The target was an anti-sigma factor antagonist from Spirochaetia.

Target sequence: MLDHKVRDGVLIVYLKGRLDVSIANEVEENLNDLIDNQGHKKVILNMQEVDYMSSSGFRACISTLRKLNSKEGALKISNIKPAVKRIFDVIELTSLFDICETEDEALKSF

Starting binder sequence: SAAVERRLIRLSRQALKAARQGDSARIEEALARMQKIVEENPSEELANIYQSAKFRVQFYIEDANQ

Predicted starting complex, target first:
């Protein structure tokens, strides 16, 4: 389902394509499993291959942030393309999330 | 169009500012104006801006109540 790996105790999830309603729901369900059932507390969402994010995609990111915060974990986002970043800026999500330019930067900042 | 999108973005920022001020009436007014624009100008992009702003405002309100 979700392409992911673990590096230095950090779960890195690779989101891809258009995060429309159905994809966003699937992403959220798989993230919940990785966090709740597999116990990951440090998560990077790598968005290098994300071309579009719907309101459901943003909601999934916010839900994941809340879940990780409630478990004393942390969420970082990396590699956001300009078009997606623009919407993050417009609705003031850039101040809510810890956004890094690259996956390596996000990894090091834990 | 670009003009319609800019208007939605301005209203989105107004709704978020109102949320930070706890001004429920101004939140409702801005979101209602955005909804009308999207109904009159159907597009995936405009609907996404509107729905995303609603989620952001709701999250801010819920976070502030903690």

All structures and outcomes below were computed rather than measured, by predicting each complex and scoring its interface.

## Variant 1: S52K

The mutation S52K, in binder helix 3, decreased predicted affinity. The serine had rested against target F58 and I91, whereas the lysine variant could not be placed with confidence. A long, charged side chain probably suited this hydrophobic spot poorly. The starting design remained the reference, the best design so far.

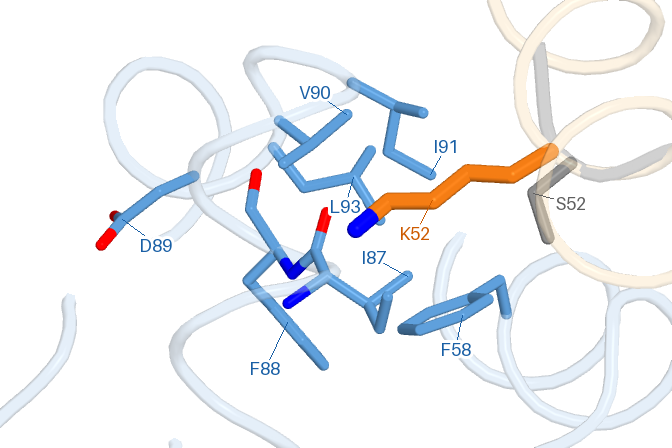
S52K laid onto the earlier design's pose, with the old side chain gray, the new one orange and target residues, including F58, I87 and I91, blue. These views use one predicted model apiece and draw its polar contacts as dashes; the text goes by what most predictions agree on, which may be fewer bonds.

## Variant 2: F59V

With F59V in helix 3, predicted affinity increased greatly. The phenylalanine had touched target I62, R66 and L96. Valine kept only I62, but binder D63 gained a salt bridge to target R66. Removing the bulky ring may have let that arginine reach a charged partner. This variant became the reference.

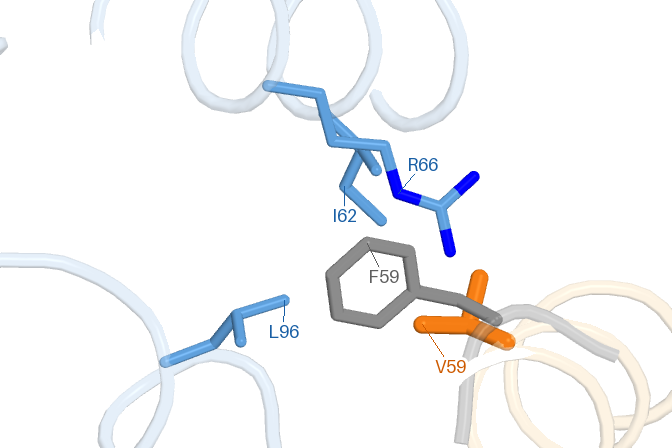
F59V beside target I62, R66 and L96.

## Variant 3: E62Y

E62Y, late in helix 3, scored level with the reference and was not kept. A salt bridge to target R66 gave way to tyrosine packing against the same arginine, while binder V59 gained contact with target L96. The added packing may have offset the lost charge pair.

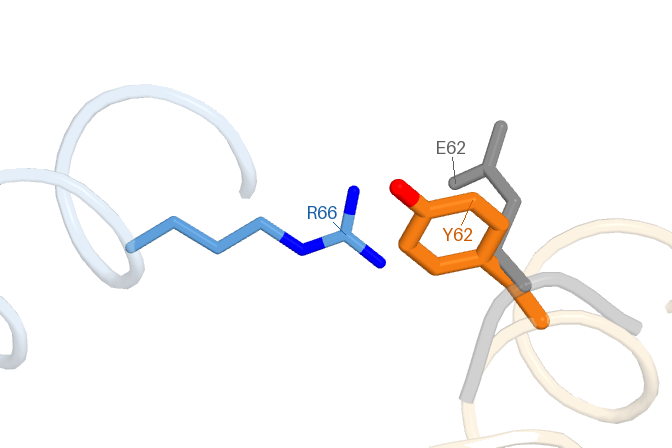
E62Y beside target R66.

## Variant 4: N48E

The helix 3 variant N48E underperformed in silico. Asparagine had hydrogen-bonded to the backbone of target M53 and S55 and lain against S54, while glutamate bonded only to S55. Elsewhere, binder E5 and E44 lost their salt bridges to target R86 and R18, and binder I9 left target V90. The longer side chain may have displaced the binder.

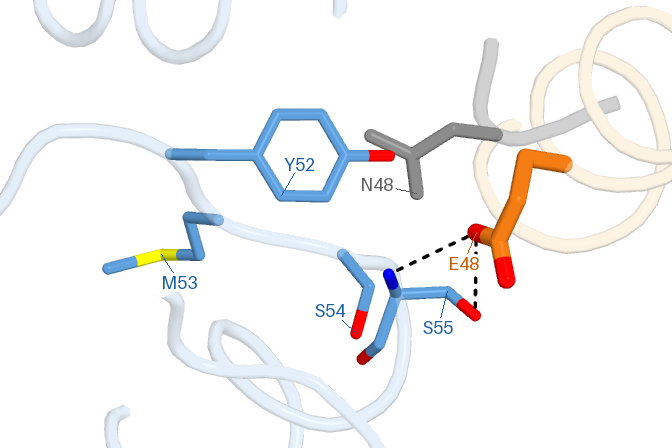
N48E with target Y52, M53, S54 and S55.

## Variant 5: F55L

F55L, in helix 3, made the design more likely to bind, by the model. Leucine retained the contacts with target R59 and I62 and added F58. Binder V59 also reached target L96, although binder R56 lost a hydrogen bond to the backbone of target I91. Leucine plausibly fitted the target helix more closely than the rigid ring had. The reference now carried F55L/F59V.

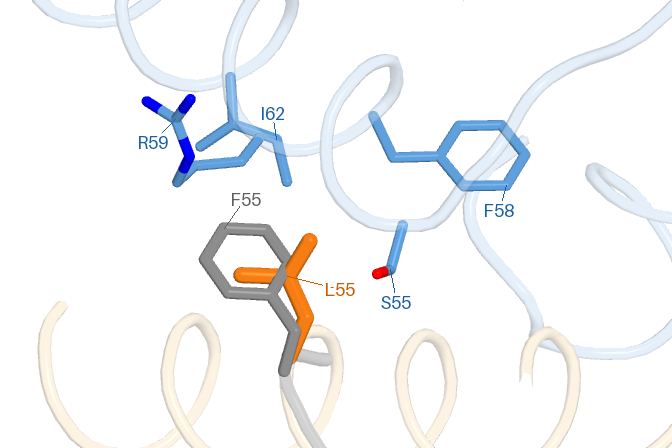
F55L against target S55, F58, R59 and I62.

## Variant 6: I49L

Predicted affinity was essentially unchanged by I49L in helix 3, and the reference stood. Isoleucine had only grazed target I91, and leucine brushed V90 and I91 just as lightly, while binder E44 lost its packing against target Y52. With so little contact, the two isomers seemed interchangeable.

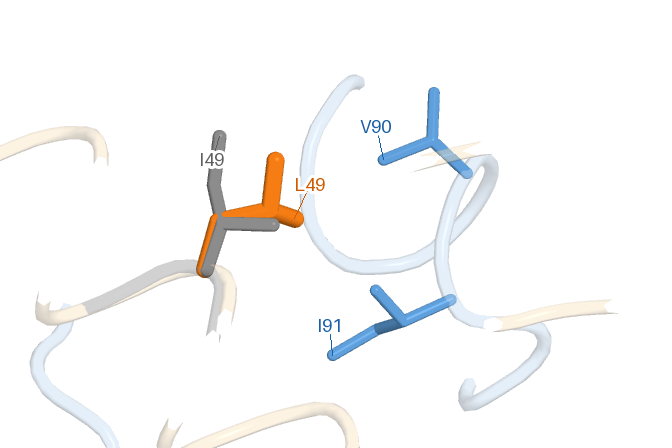
I49L near target V90 and I91.

## Variant 7: L55G

L55G was inferior by the score. Leucine had covered target F58, R59 and I62, but glycine scarcely reached F58. Binder N48, R56 and V59 lost contacts with target S54, S95 and L96, respectively, though R56 gained contacts with target I91. Lost hydrophobic packing was the likely cause, and glycine also tends to destabilize helices.

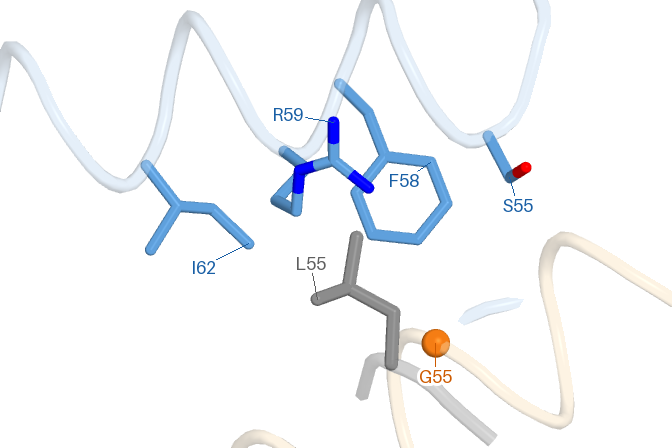
L55G with target S55, F58, R59 and I62.

## Variant 8: S52K

S52K, this time made in the F55L/F59V reference, decreased predicted affinity sharply. Serine's packing against target F58 and I91 again gave way to an uncertain binding arrangement. The smaller residues at binder positions 55 and 59 had apparently done nothing to accommodate lysine.

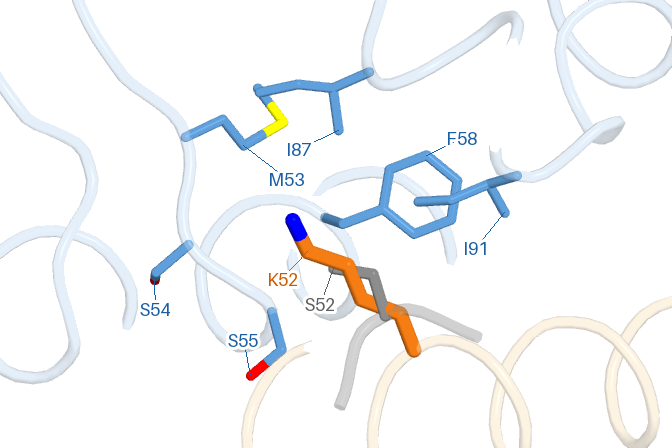
S52K among target residues including F58, I87 and I91.

## Variant 9: E44D

E44D, near the start of helix 3, performed much like the reference in silico and was set aside. Glutamate had formed a salt bridge with target R18 and leaned on target Y52. The shorter aspartate merely skimmed Y52, suggesting that neither interaction contributed much.

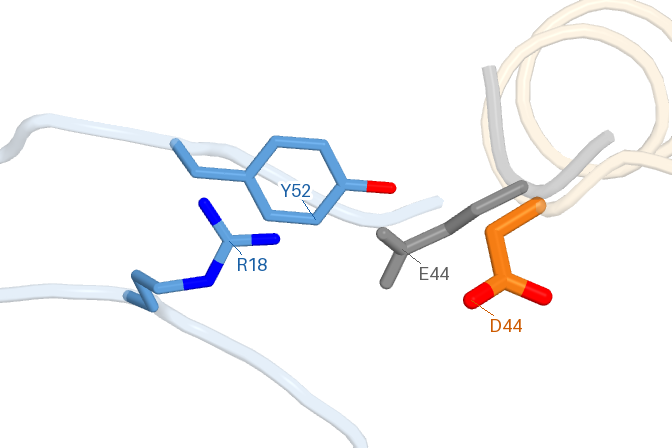
E44D near target R18 and Y52.

## Variant 10: N48Q

By the model, N48Q was less likely to bind. Glutamine kept the hydrogen bond to the backbone of target M53 and lay against target Y52 and I87, but gave up the S55 bond and the S54 contact. Like glutamate, it is one carbon longer than asparagine, which appeared to have the length needed to bridge both backbone sites.

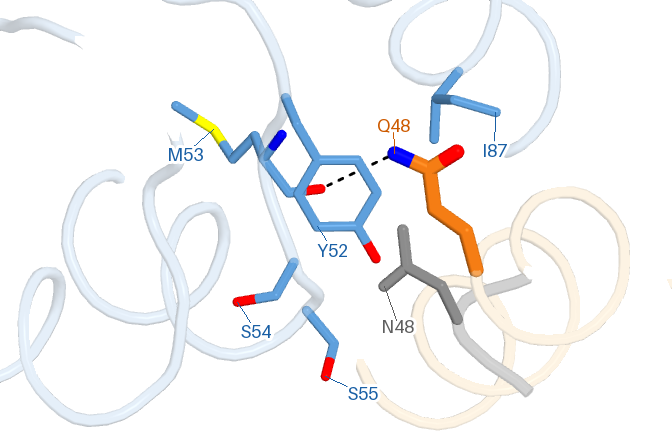
N48Q with target Y52, M53, S54, S55 and I87.

## Variant 11: L16F

L16F, in helix 1, left predicted affinity about the same and was not adopted. Both side chains rested on target E92. Binder V59 gained contact with target R66, while binder R20 lost its salt bridge to target E92 and binder E44 its packing on target Y52. The larger ring seemed to offer no net advantage.

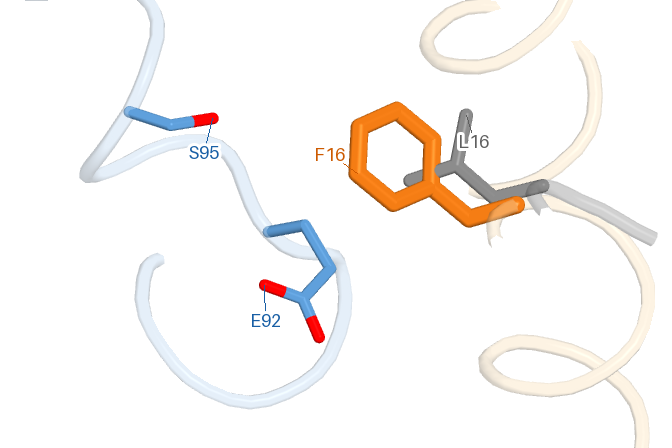
L16F beside target E92 and S95.

## Variant 12: E44Y

The score did not clearly separate E44Y from the reference, which was retained. Tyrosine gave up the salt bridge to target R18 and made only glancing contact with target Y52. As with aspartate, the glutamate's interactions appeared dispensable.

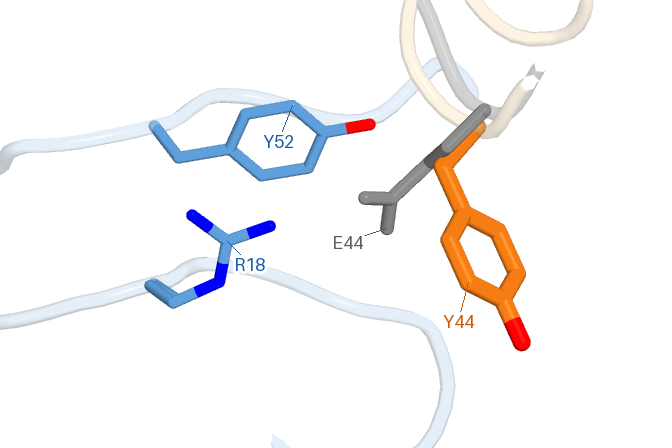
E44Y near target R18 and Y52.

## Variant 13: E5Y

E5Y, early in helix 1, was neutral in silico and was not carried forward. Glutamate had paired with target R86, whereas tyrosine found no lasting partner. The salt bridge was probably worth little, as is common where water competes for charged groups.

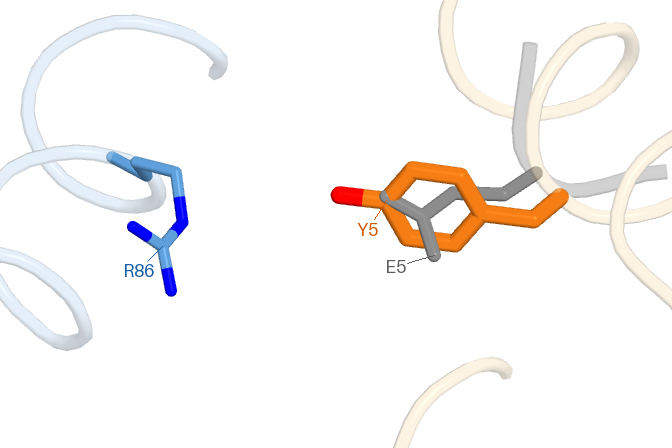
E5Y near target R86.

## Variant 14: R56K

R56K, in helix 3, was far inferior by the score. Arginine had hydrogen-bonded to target S95 and the E92 backbone while lying against L93 and L96. Lysine bonded to the target's I91 and E92 backbone and formed a salt bridge with E92, keeping L93 but losing S95 and L96. Binder L16 and R20 also lost their contacts with target E92, and binder V59 left target L96. Positive charge alone apparently could not replace arginine's broad guanidinium group.

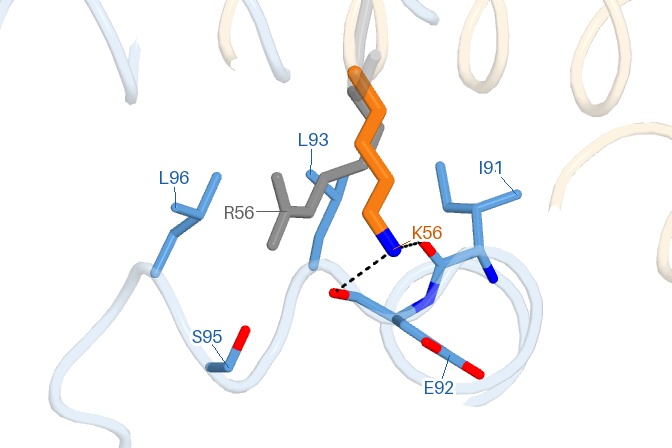
R56K with target I91, E92, L93, S95 and L96.

## Variant 15: L16S

The L16S variant was about as likely to bind as the reference, by the model, and leucine was kept. Its packing against target E92 dwindled to a faint touch with serine. Taken with L16F, this suggested that side-chain size mattered little here.

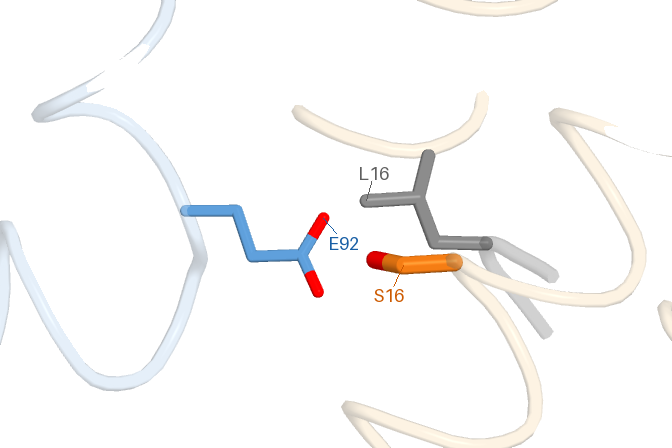
L16S beside target E92.

## Variant 16: S52Y

S52Y underperformed by a wide margin in silico. Beyond serine's partners, target F58 and I91, tyrosine reached target S54, S55 and I87 and hydrogen-bonded to the M53 backbone. However, binder N48 lost its hold on target M53 and S54, and binder E44 on target Y52. Despite its extra contacts, the ring probably crowded a tight site, consistent with the lysine results.

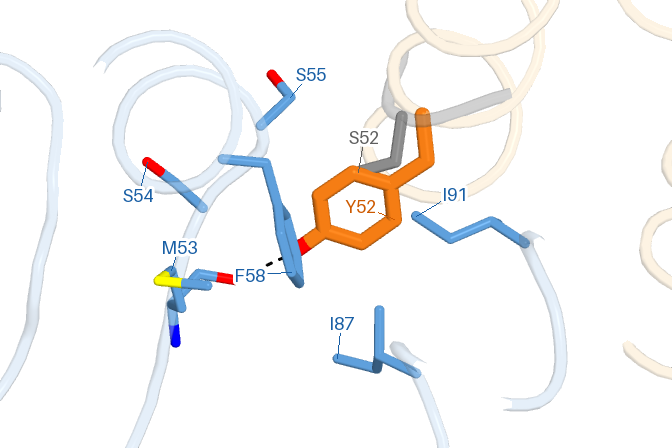
Binder S52Y among target M53, S54, S55, F58, I87 and I91.

## Variant 17: S12I

Predicted affinity increased with S12I in helix 1. Serine had hardly reached target V90 and I91, whereas isoleucine settled against V90. Binder R56 gained packing on target I91, although binder E44 lost it on target Y52. The larger nonpolar side chain presumably covered this hydrophobic patch better. The reference became S12I/F55L/F59V.

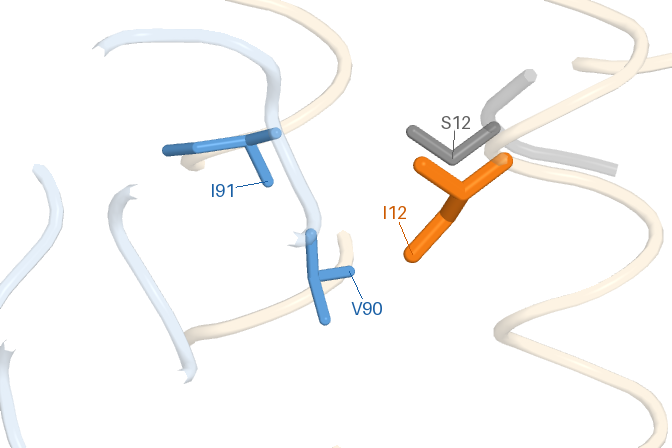
S12I against target V90 and I91.

## Variant 18: L55E

L55E lowered the modelled likelihood of binding. Leucine's packing against target F58, R59 and I62 shrank to marginal contact with S55 and R59, though binder R56 gained target L96. Glutamate formed no salt bridge with target R59. As with glycine, the result pointed to a need for nonpolar bulk.

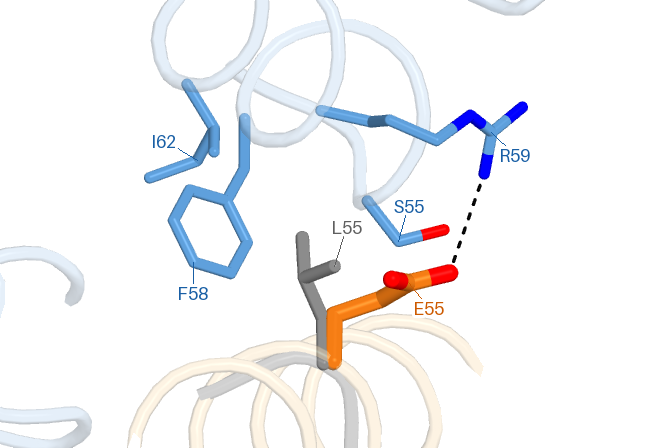
L55E with target S55, F58, R59 and I62.

## Variant 19: E44S

E44S made no appreciable difference to predicted affinity, so the reference stayed. In this background glutamate only brushed target R18 and Y52, and serine made no persistent contact. The position again appeared peripheral.

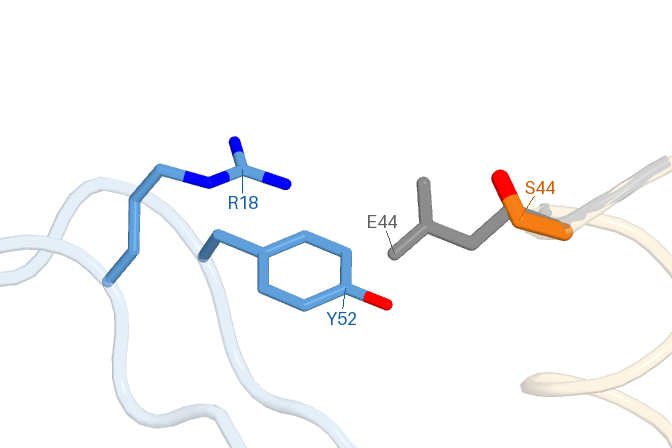
E44S near target R18 and Y52.

## The final design and the target's preferences

The best design overall was S12I/F55L/F59V, which far outperformed the start in silico and had a confidently predicted interface.

Final binder sequence: SAAVERRLIRLIRQALKAARQGDSARIEEALARMQKIVEENPSEELANIYQSAKLRVQVYIEDANQ

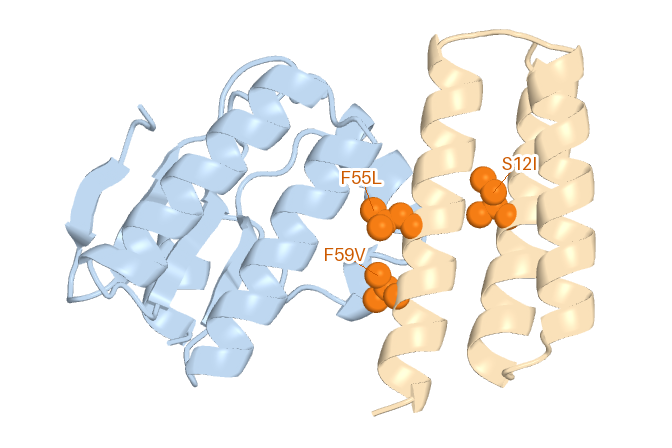
The final complex, with the target pale blue, the binder pale orange and the side chains changed by S12I/F55L/F59V as orange spheres.

The predictions favored an interface carried mainly by binder helix 3, with aliphatic side chains on the target's hydrophobic surfaces. Leucine suited binder position 55, against target F58, R59 and I62, and valine suited position 59, against target I62 and L96. From helix 1, isoleucine at position 12 added packing on target V90. Binder position 52, facing target F58 and I91, did best as a small serine.

Among polar residues, the predictions favored asparagine at binder position 48, bridging the backbone of target M53 and S55, and arginine at 56, bonding to target E92 and S95. Binder E62 and D63 both paired with target R66, although E62 was replaceable and D63 was never varied. Binder positions 5, 16, 44 and 49 tolerated the mutations tried without benefit. By the model, the choices to avoid in the binder were large residues at 52, lysine at 56, longer side chains at 48, glycine or glutamate at 55, and phenylalanine at 55 or 59.